# A minibinder against a bacterial transcriptional repressor

The binder covers a helical face of its target, a bacterial transcriptional repressor, along with the loops on either side. This surface mixes aromatic rings, small side chains and charged groups, many of them basic. The binder is a helical protein of 94 residues.

Target sequence: MTHEAKEKFNKLREEGYRITSQREQLLEFFYNLPDGEHLSAEEMHKKLTEKGIKISLATLYRSLKFLVINGFIRELDFGEDHKHYELKGPDNKQHQHLICNSCGLTVEFEDKNLYDYAIKIAKRNNSFEIRDYQFKIFGLCEKCRGLT

Starting binder sequence: GRRERREFRRVIRDLIREMRRLRRALGGDPDAPARGLSRVERNELIDDLDALADAVSAVPENFLAAARAAGRSPAEIRRVKRFIRRIYRRVADV

Computed backbone of the complex, before any changes:
């Protein structure tokens, strides 16, 4: 876990917010994931259970909500109530996905020029400050198109 | 069947309503500092809220187990799982 993330938790704690050990363990779990990896709550629950960490699905969803609201992680909506979660990095990494409408395959890509253009759009339109950026392209993957 | 799904929805609705009542007693944000409550009073309400959230986990899992025991198709099981995910998100929003 980065110094900035620990400092933010400590600040919330000093303000009297309830920070459980389960929430700290969950955030540390995100910091140990490979870069760019995102998981559903169910996938996370399975991995946490395999590591011997006991948490109900209801408590996991509530903890994920807390981490999203406080800016530690990002919620990615892939449609049809299919949501994934990923670490929200301090470097404001761009998050760009292709999503298959048929099978749900997600493909992450990174295109700095696309993000730079989004910055120009935000500046030209009401001088928006970008706090988060998610770019999604929906379509059909090679398998679902019948090419494989 | 339909009778079991109606009863399941009713139980979940009642649990969420009680969770909302406890959240209001905590001042709206259970994670924020409690105002007008002692530390003991706050901790008791939070323990009750957490217990209700955990109870919600048992109800959807029993429903999924029943669907599997009834020999529901893989497609039906996927639909049950999607319905259950929506319930967990509703619980998280409390």
């Amino acid at each position: 876990m980065t110094h900035e993330a620990k400092e933010k938790f400590n600040k919330l704690r000093e303000e009297g917010y309830r920070i459980t050990s389960q929430r700290e363990q969950l955030l540390e779990f995100f910091y140990n994931l490979p870069d760019g990896e995102h998981l559903s709550a169910e996938e996370m629950h399975k991995k946490l259970t395999e590591k011997g960490i006991k948490i109900s699905l209801a408590t996991l969803y509530r903890s994920l909500k807390f981490l999203v609201i406080n800016g530690f992680i990002r919620e990615l909506d892939f449609g049809e109530d299919h949501k994934h979660y990923e670490l929200k990095g301090p470097d404001n990494k761009q998050h760009q996905h292709l999503i298959c409408n048929s099978c749900g395959l997600t493909v992450e890509f990174e295109d700095k020029n696309l993000y730079d253009y989004a910055i120009k759009i935000a500046k030209r339109n009401n001088s928006f400050e970008i706090r988060d950026y998610q770019f999604k392209i929906f379509g059909l993957c090679e398998k679902c198109r019948g090419l494989t | 069947g339909r009778r079991e799904r109606r009863e399941f929805r009713r139980v979940i609705r009642d649990l969420i309503r009680e969770m909302r009542r406890l959240r209001r007693a905590l001042g709206g944000d259970p994670d924020a500092p409690a105002r007008g409550l002692s530390r003991v009073e706050r901790n008791e309400l939070i323990d009750d809220l957490d217990a209700l959230a955990d109870a919600v986990s048992a109800v959807p899992e029993n429903f999924l187990a029943a669907a599997r025991a009834a020999g529901r198709s893989p497609a039906e099981i996927r639909r049950v799982k999607r319905f259950i995910r929506r319930i967990y998100r509703r619980v998280a929003d409390v």

At the start, binder helix 3 lies against target Tyr61 and Arg62 and reaches target Asp81. Helix 2 meets target Arg18 and the stretch from Ser56 to Thr59, while the binder loop before it covers target Gly16 to Arg18.

All structures and effects described here are model predictions, with no experimental test behind them. Each step is compared with the parent sequence, meaning the best design up to that point.

## Step 1: R89Y

The R89Y variant's affinity is estimated to be far higher than that of the parent sequence. In helix 3, binder Arg89 rests against target Tyr61, Asp81 and Lys83, forming a salt bridge with Asp81 but bringing its positive charge close to Lys83.

Tyrosine keeps those neighbours and the hydrogen bond to the Asp81 backbone, and also bonds to the Lys83 backbone. This bond and the relief of charge repulsion probably outweigh losing both the salt bridge and the contact between binder Ala92 and target Arg62. R89Y is carried forward.

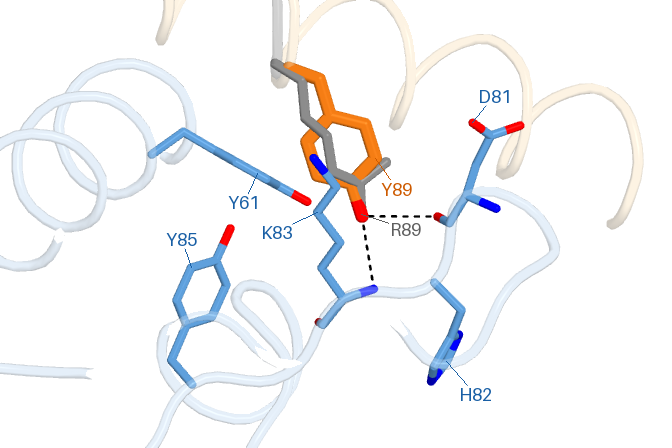
R89Y, with the old side chain in gray, the new one in orange, and target Tyr61, Asp81, His82, Lys83 and Tyr85 in blue. Here and below, any dashes link polar atoms that lie close in one sampled model; the text counts only contacts that most of the models share.

## Step 2: E44D, E61Q and Y88R

The model estimates that E44D, E61Q and Y88R together greatly diminish binding. In helix 2, binder Glu44 has no lasting target contact and Glu61 only grazes target Leu57. Binder Tyr88, in helix 3, lies against target Leu57, Ala58 and Tyr61.

The variant cannot be placed reliably on the target. A charge on that nonpolar patch is a plausible cause, though the changes are not tested separately. The parent sequence stays.

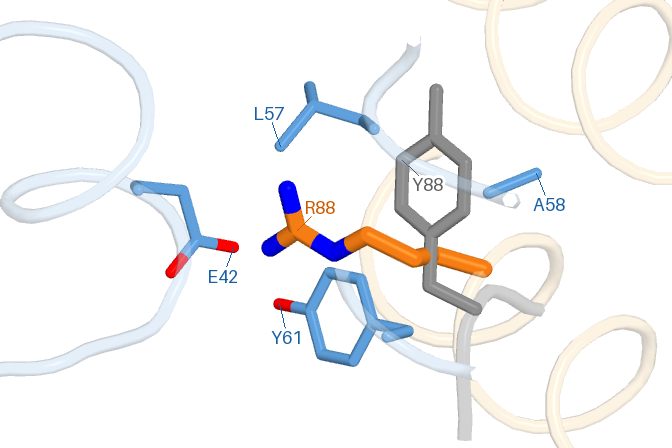
Y88R, with the variant laid onto the parent's pose, beside target Glu42, Leu57, Ala58 and Tyr61.

## Step 3: R39D

From what the model says, R39D likely has little effect on binding. Neither arginine nor aspartate at this helix 2 position keeps in touch with the target, which may be why a charge reversal is tolerated. The change is not kept.

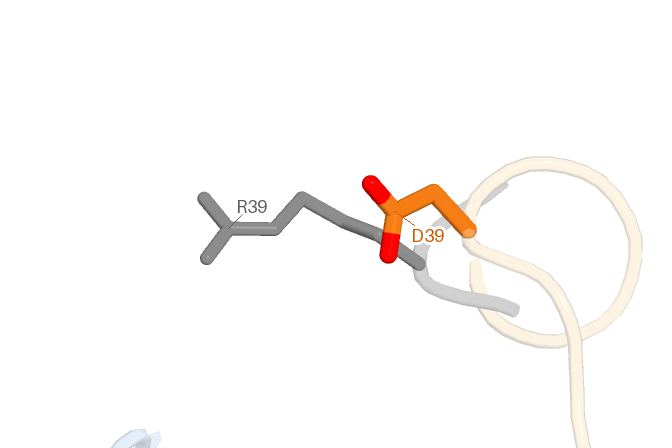
R39D, with no target residue near enough to be drawn.

## Step 4: P30V, Y88R and V91L

Think of P30V, Y88R and V91L together as a large downgrade to predicted binding. Binder Pro30, in the loop, only brushes target Arg18 and Arg62. Binder Val91, in helix 3, leans on Arg62 and hydrogen bonds to it through its own backbone.

No dependable binding arrangement emerges. The shared Y88R change suggests the same difficulty as in step 2, but the other changes may contribute. None is retained.

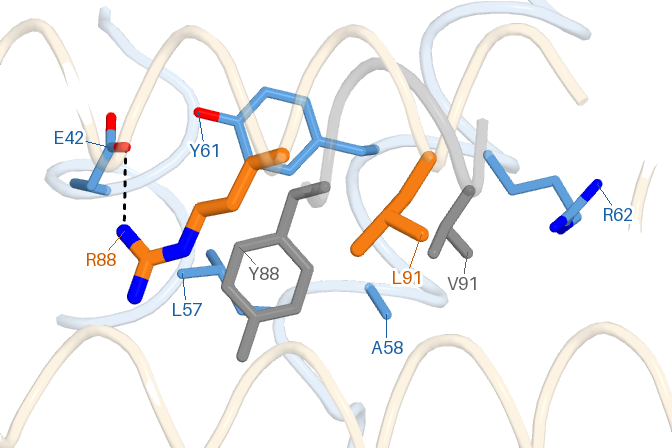
Y88R and V91L with target Glu42, Leu57, Ala58, Tyr61 and Arg62.

## Step 5: A32Q, A53T and S57L

With A32Q, A53T and S57L, the variant is predicted to be a much weaker binder than the parent sequence. Binder Ala32, in the loop, sits against target Tyr17. In helix 2, Ala53 skims target Ala58 and Arg62, while Ser57 hydrogen bonds to target Ser56 and the Ala58 backbone.

The variant's position on the target is uncertain. Each change adds bulk, and leucine also removes the serine hydroxyl, so crowding and lost hydrogen bonds are both candidate causes. The changes are dropped.

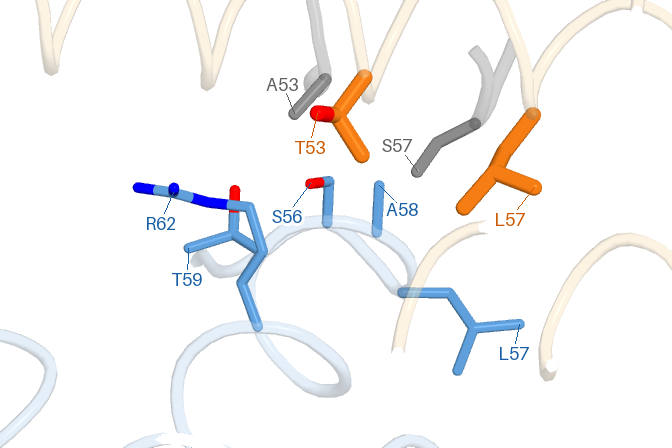
S57L and A53T near target Ser56, Leu57, Ala58, Thr59 and Arg62.

## Step 6: A32Q, Y88I and A92L

The binder is modified through A32Q, Y88I and A92L, and its computed affinity falls steeply. In the parent, binder Tyr88 and Ala92 both touch target Tyr61 from successive turns of helix 3, while Ala32 meets target Tyr17.

The model finds no convincing complex. Removing a ring and enlarging its neighbour could spoil the fit around Tyr61, although A32Q cannot be excluded. The parent sequence stands.

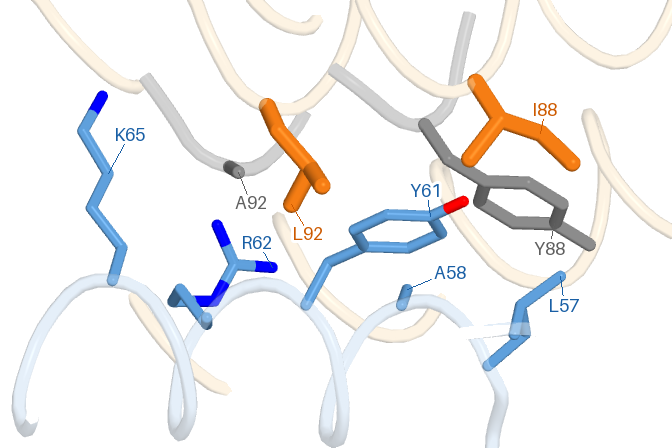
A92L and Y88I with target Leu57, Ala58, Tyr61, Arg62 and Lys65.

## Step 7: P33V

The P33V variant's affinity is estimated to be far below that of the parent sequence. Binder Pro33 nestles against target Gly16 and Tyr17, whereas valine holds no stable contact. Nearby binder Asp31 also loses its backbone hydrogen bond to target Arg18, its salt bridge to Arg23 and its contact with Phe66.

Proline restricts the backbone, so it probably holds this loop in a shape that suits the target. New salt bridges from binder Asp47 and Asp50 to target Arg18 and Arg62, respectively, do not appear to compensate. Pro33 stays.

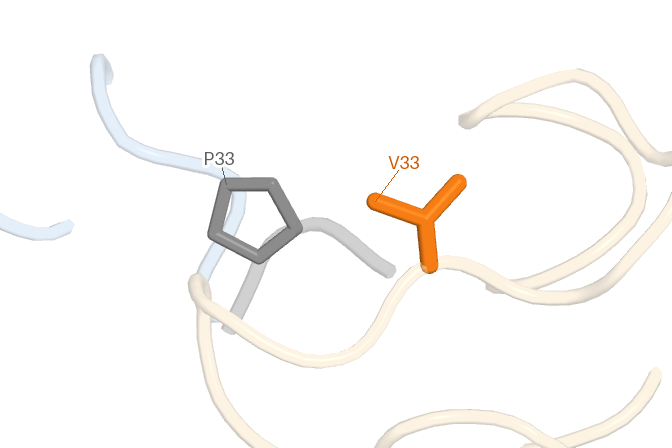
P33V, with the old binder laid onto the new pose and no target residue close enough to draw.

## Step 8: V94E

The model estimates that V94E sharply diminishes binding. Val94, the binder's last residue, makes only glancing contact with target Arg62, and the glutamate variant has no well-defined placement. An acid might seem suited to this basic neighbourhood, and the contacts do not explain the result. The change is discarded.

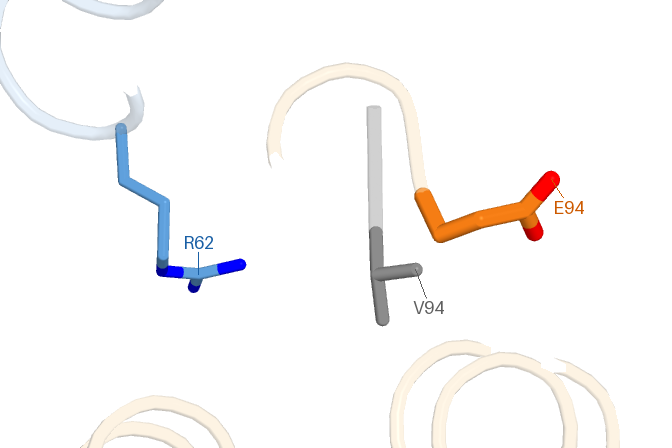
V94E beside target Arg62.

## Step 9: V91W

According to the model, V91W likely diminishes binding. Tryptophan preserves valine's contacts with target Arg62, and adds packing against target Ala58 and a hydrogen bond to its backbone. Binder Val56 and Ala92 also come to touch target Ala58 and Arg62, respectively.

However, binder Asp54 loses its hydrogen bonds to target Ser56 and Thr59. The large ring may shift how helix 2 sits, trading useful polar contacts for extra packing. Val91 is retained.

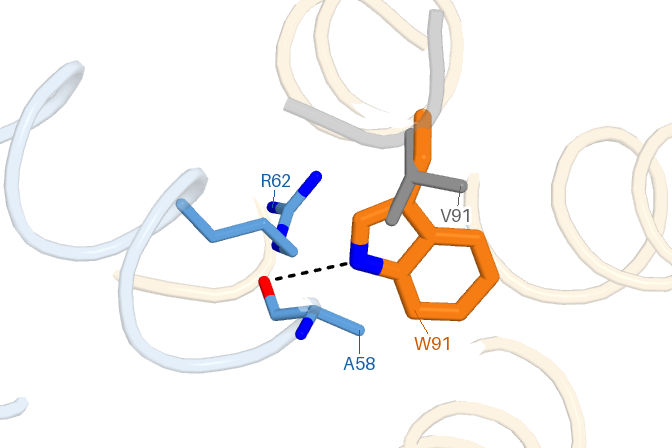
V91W with target Ala58 and Arg62.

## Step 10: S57K

S57K amounts to a major downgrade in predicted binding. Binder Ser57 bonds to target Ser56 and the Ala58 backbone at the start of a target helix, and with lysine the model cannot settle on a complex. A long, positive side chain probably suits this spot less well than a small hydroxyl, consistent with the loss of serine in step 5. Ser57 stays.

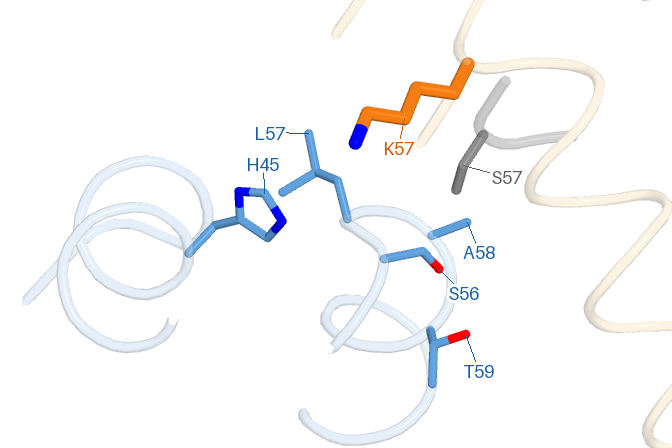
S57K among target His45, Ser56, Leu57, Ala58 and Thr59.

## Step 11: Y88F, Y89R and V91L

The variant carrying Y88F, Y89R and V91L is expected to be a far weaker binder. These helix 3 changes remove the hydroxyl from the ring beside target Leu57, undo step 1 beside target Lys83, and enlarge the side chain against target Arg62.

No trustworthy binding geometry results. The return to arginine probably costs something, but the starting design docks with it, so the other changes may matter too. None is kept.

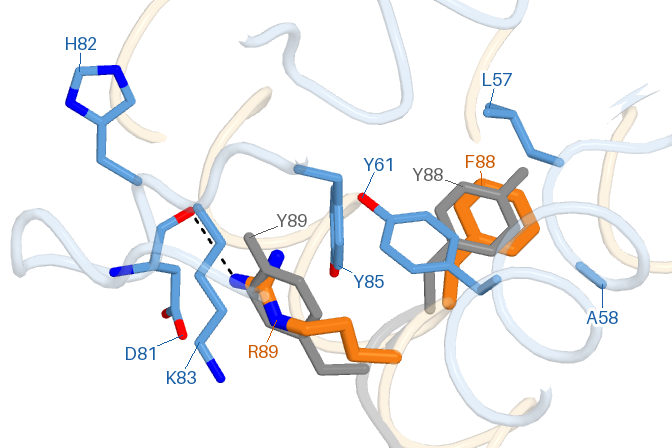
Y89R and Y88F with target residues including Leu57, Tyr61, Asp81 and Lys83.

## Step 12: A92I

With A92I, the binder's modelled affinity falls sharply. Binder Ala92 sets its methyl group against target Tyr61, and the isoleucine variant cannot be docked with any certainty. A larger, branched side chain may hold helix 3 away from the target, which would also fit A92L in step 6. Ala92 remains.

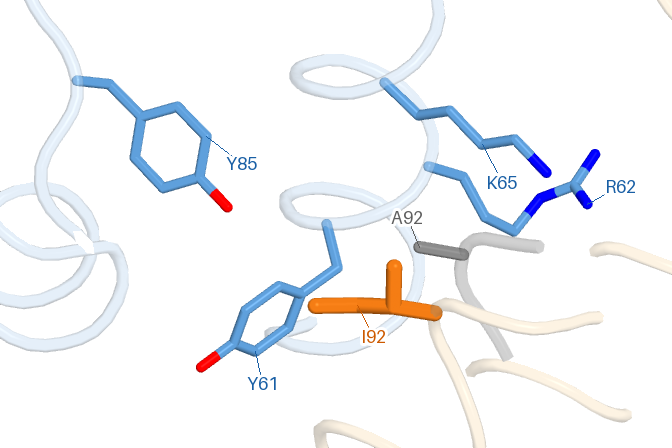
A92I beside target Tyr61, Arg62, Lys65 and Tyr85.

## Step 13: R42Q

The R42Q variant's affinity is estimated to be much lower than the parent's. Binder Arg42, in helix 2, lightly touches target Gly16 and Arg18, while glutamine makes no persistent contact.

Salt bridges appear from binder Asp47, Asp50 and Arg85 to target Arg18, Arg62 and Glu42, respectively. These contacts leave so large a drop unexplained. The change is not adopted.

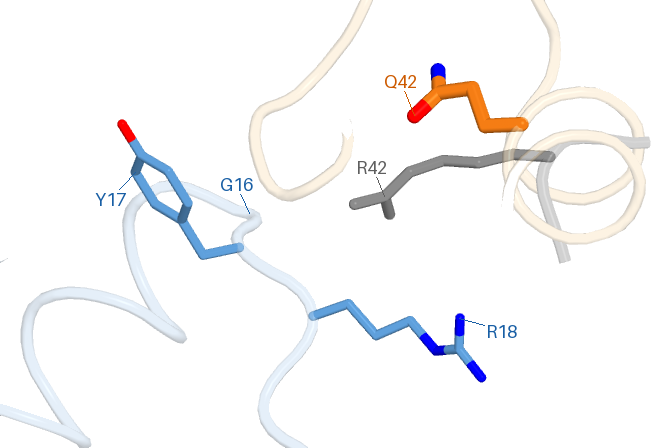
R42Q near target Gly16, Tyr17 and Arg18.

## Step 14: Y89G

The model estimates that Y89G greatly weakens binding. Glycine removes the side chain that lies against target Tyr61 and bonds to the backbone of target Asp81 and Lys83, and no clear bound arrangement remains. Its flexibility may also destabilize helix 3. This suggests that Tyr89 offers more than the absence of a positive charge, and it stays.

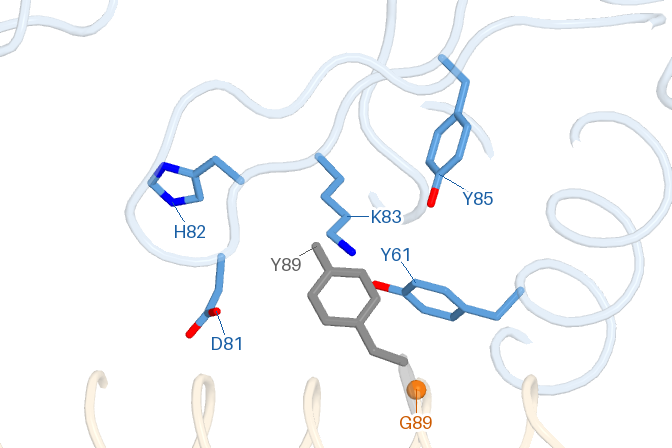
Y89G with target Tyr61, Asp81, His82, Lys83 and Tyr85.

## Step 15: Y88L

From what the model says, Y88L likely diminishes binding by a wide margin. Leucine touches target Leu57, Ala58 and Tyr61 just as tyrosine does, so the contact partners alone do not explain the loss. A broad, flat ring may cover this patch more closely. Phenylalanine appears only alongside other changes in step 11, leaving the roles of ring and hydroxyl unresolved. Tyr88 is kept.

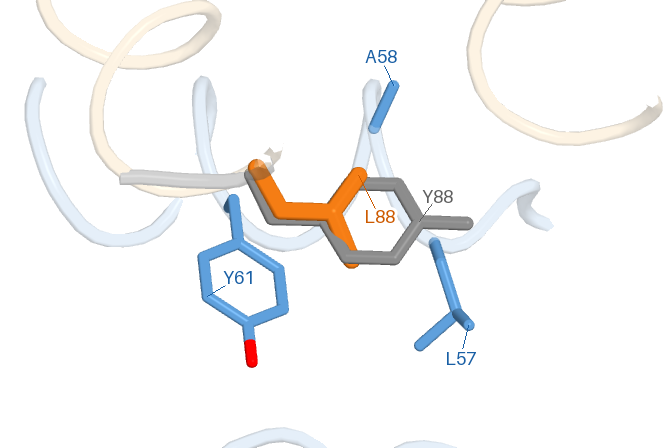
Y88L against target Leu57, Ala58 and Tyr61.

## Step 16: I46L, A55G and P60A

Think of I46L, A55G and P60A together as an upgrade to predicted binding. All lie in helix 2. Binder Leu46 rests against target Arg18 as isoleucine does, and binder positions 55 and 60 have no sustained target contact before or after.

Leucine may fit the arginine's nonpolar stem better, and replacing proline may regularize the helix, although glycine usually weakens helices. No single change can be credited, and all three are carried forward.

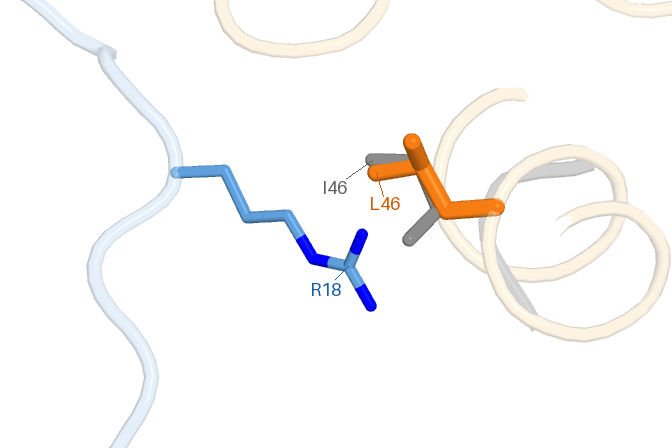
I46L beside target Arg18.

## The resulting design: I46L, A55G, P60A and R89Y

The best design combines steps 1 and 16. It is predicted to bind far better than the starting design, and its interface is modelled with confidence.

Final binder sequence: GRRERREFRRVIRDLIREMRRLRRALGGDPDAPARGLSRVERNELLDDLDALADGVSAVAENFLAAARAAGRSPAEIRRVKRFIRRIYYRVADV

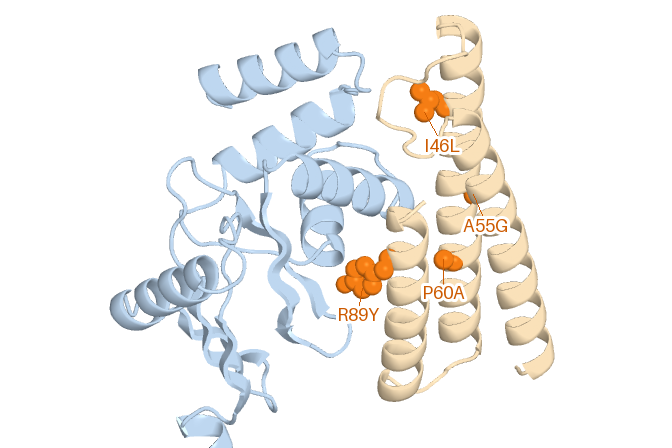
The whole final complex, with the target pale blue, the binder pale orange, and side chains that differ from the start as orange spheres.

## What this target wants from a binder

On helix 3, the predictions favor tyrosine at binder position 88, covering target Leu57, Ala58 and Tyr61, and at 89, reaching the backbone of target Asp81 and Lys83. They favor compact side chains next door, with binder Val91 against target Arg62 and Ala92 against target Tyr61. Binder Arg86 and Asp93 pair with target Asp81 and Lys65, though neither is varied here.

On helix 2, the favored design offers short polar side chains, Asp54 and Ser57, to the target stretch from Ser56 to Thr59. Binder Leu46 and Asp50 give target Arg18 nonpolar and acidic partners, and binder Arg42 bonds to the target Gly16 backbone in the final model. In the binder loop, Pro33 appears to keep Asp31 against target Arg18, Arg23 and Phe66.

The predictions argue against bulky replacements at binder positions 57, 91 and 92, glutamate at 94, and giving up Pro33, Arg42 or either interface tyrosine. Extra salt bridges or packing do not by themselves mean stronger predicted binding, particularly when existing hydrogen bonds are lost.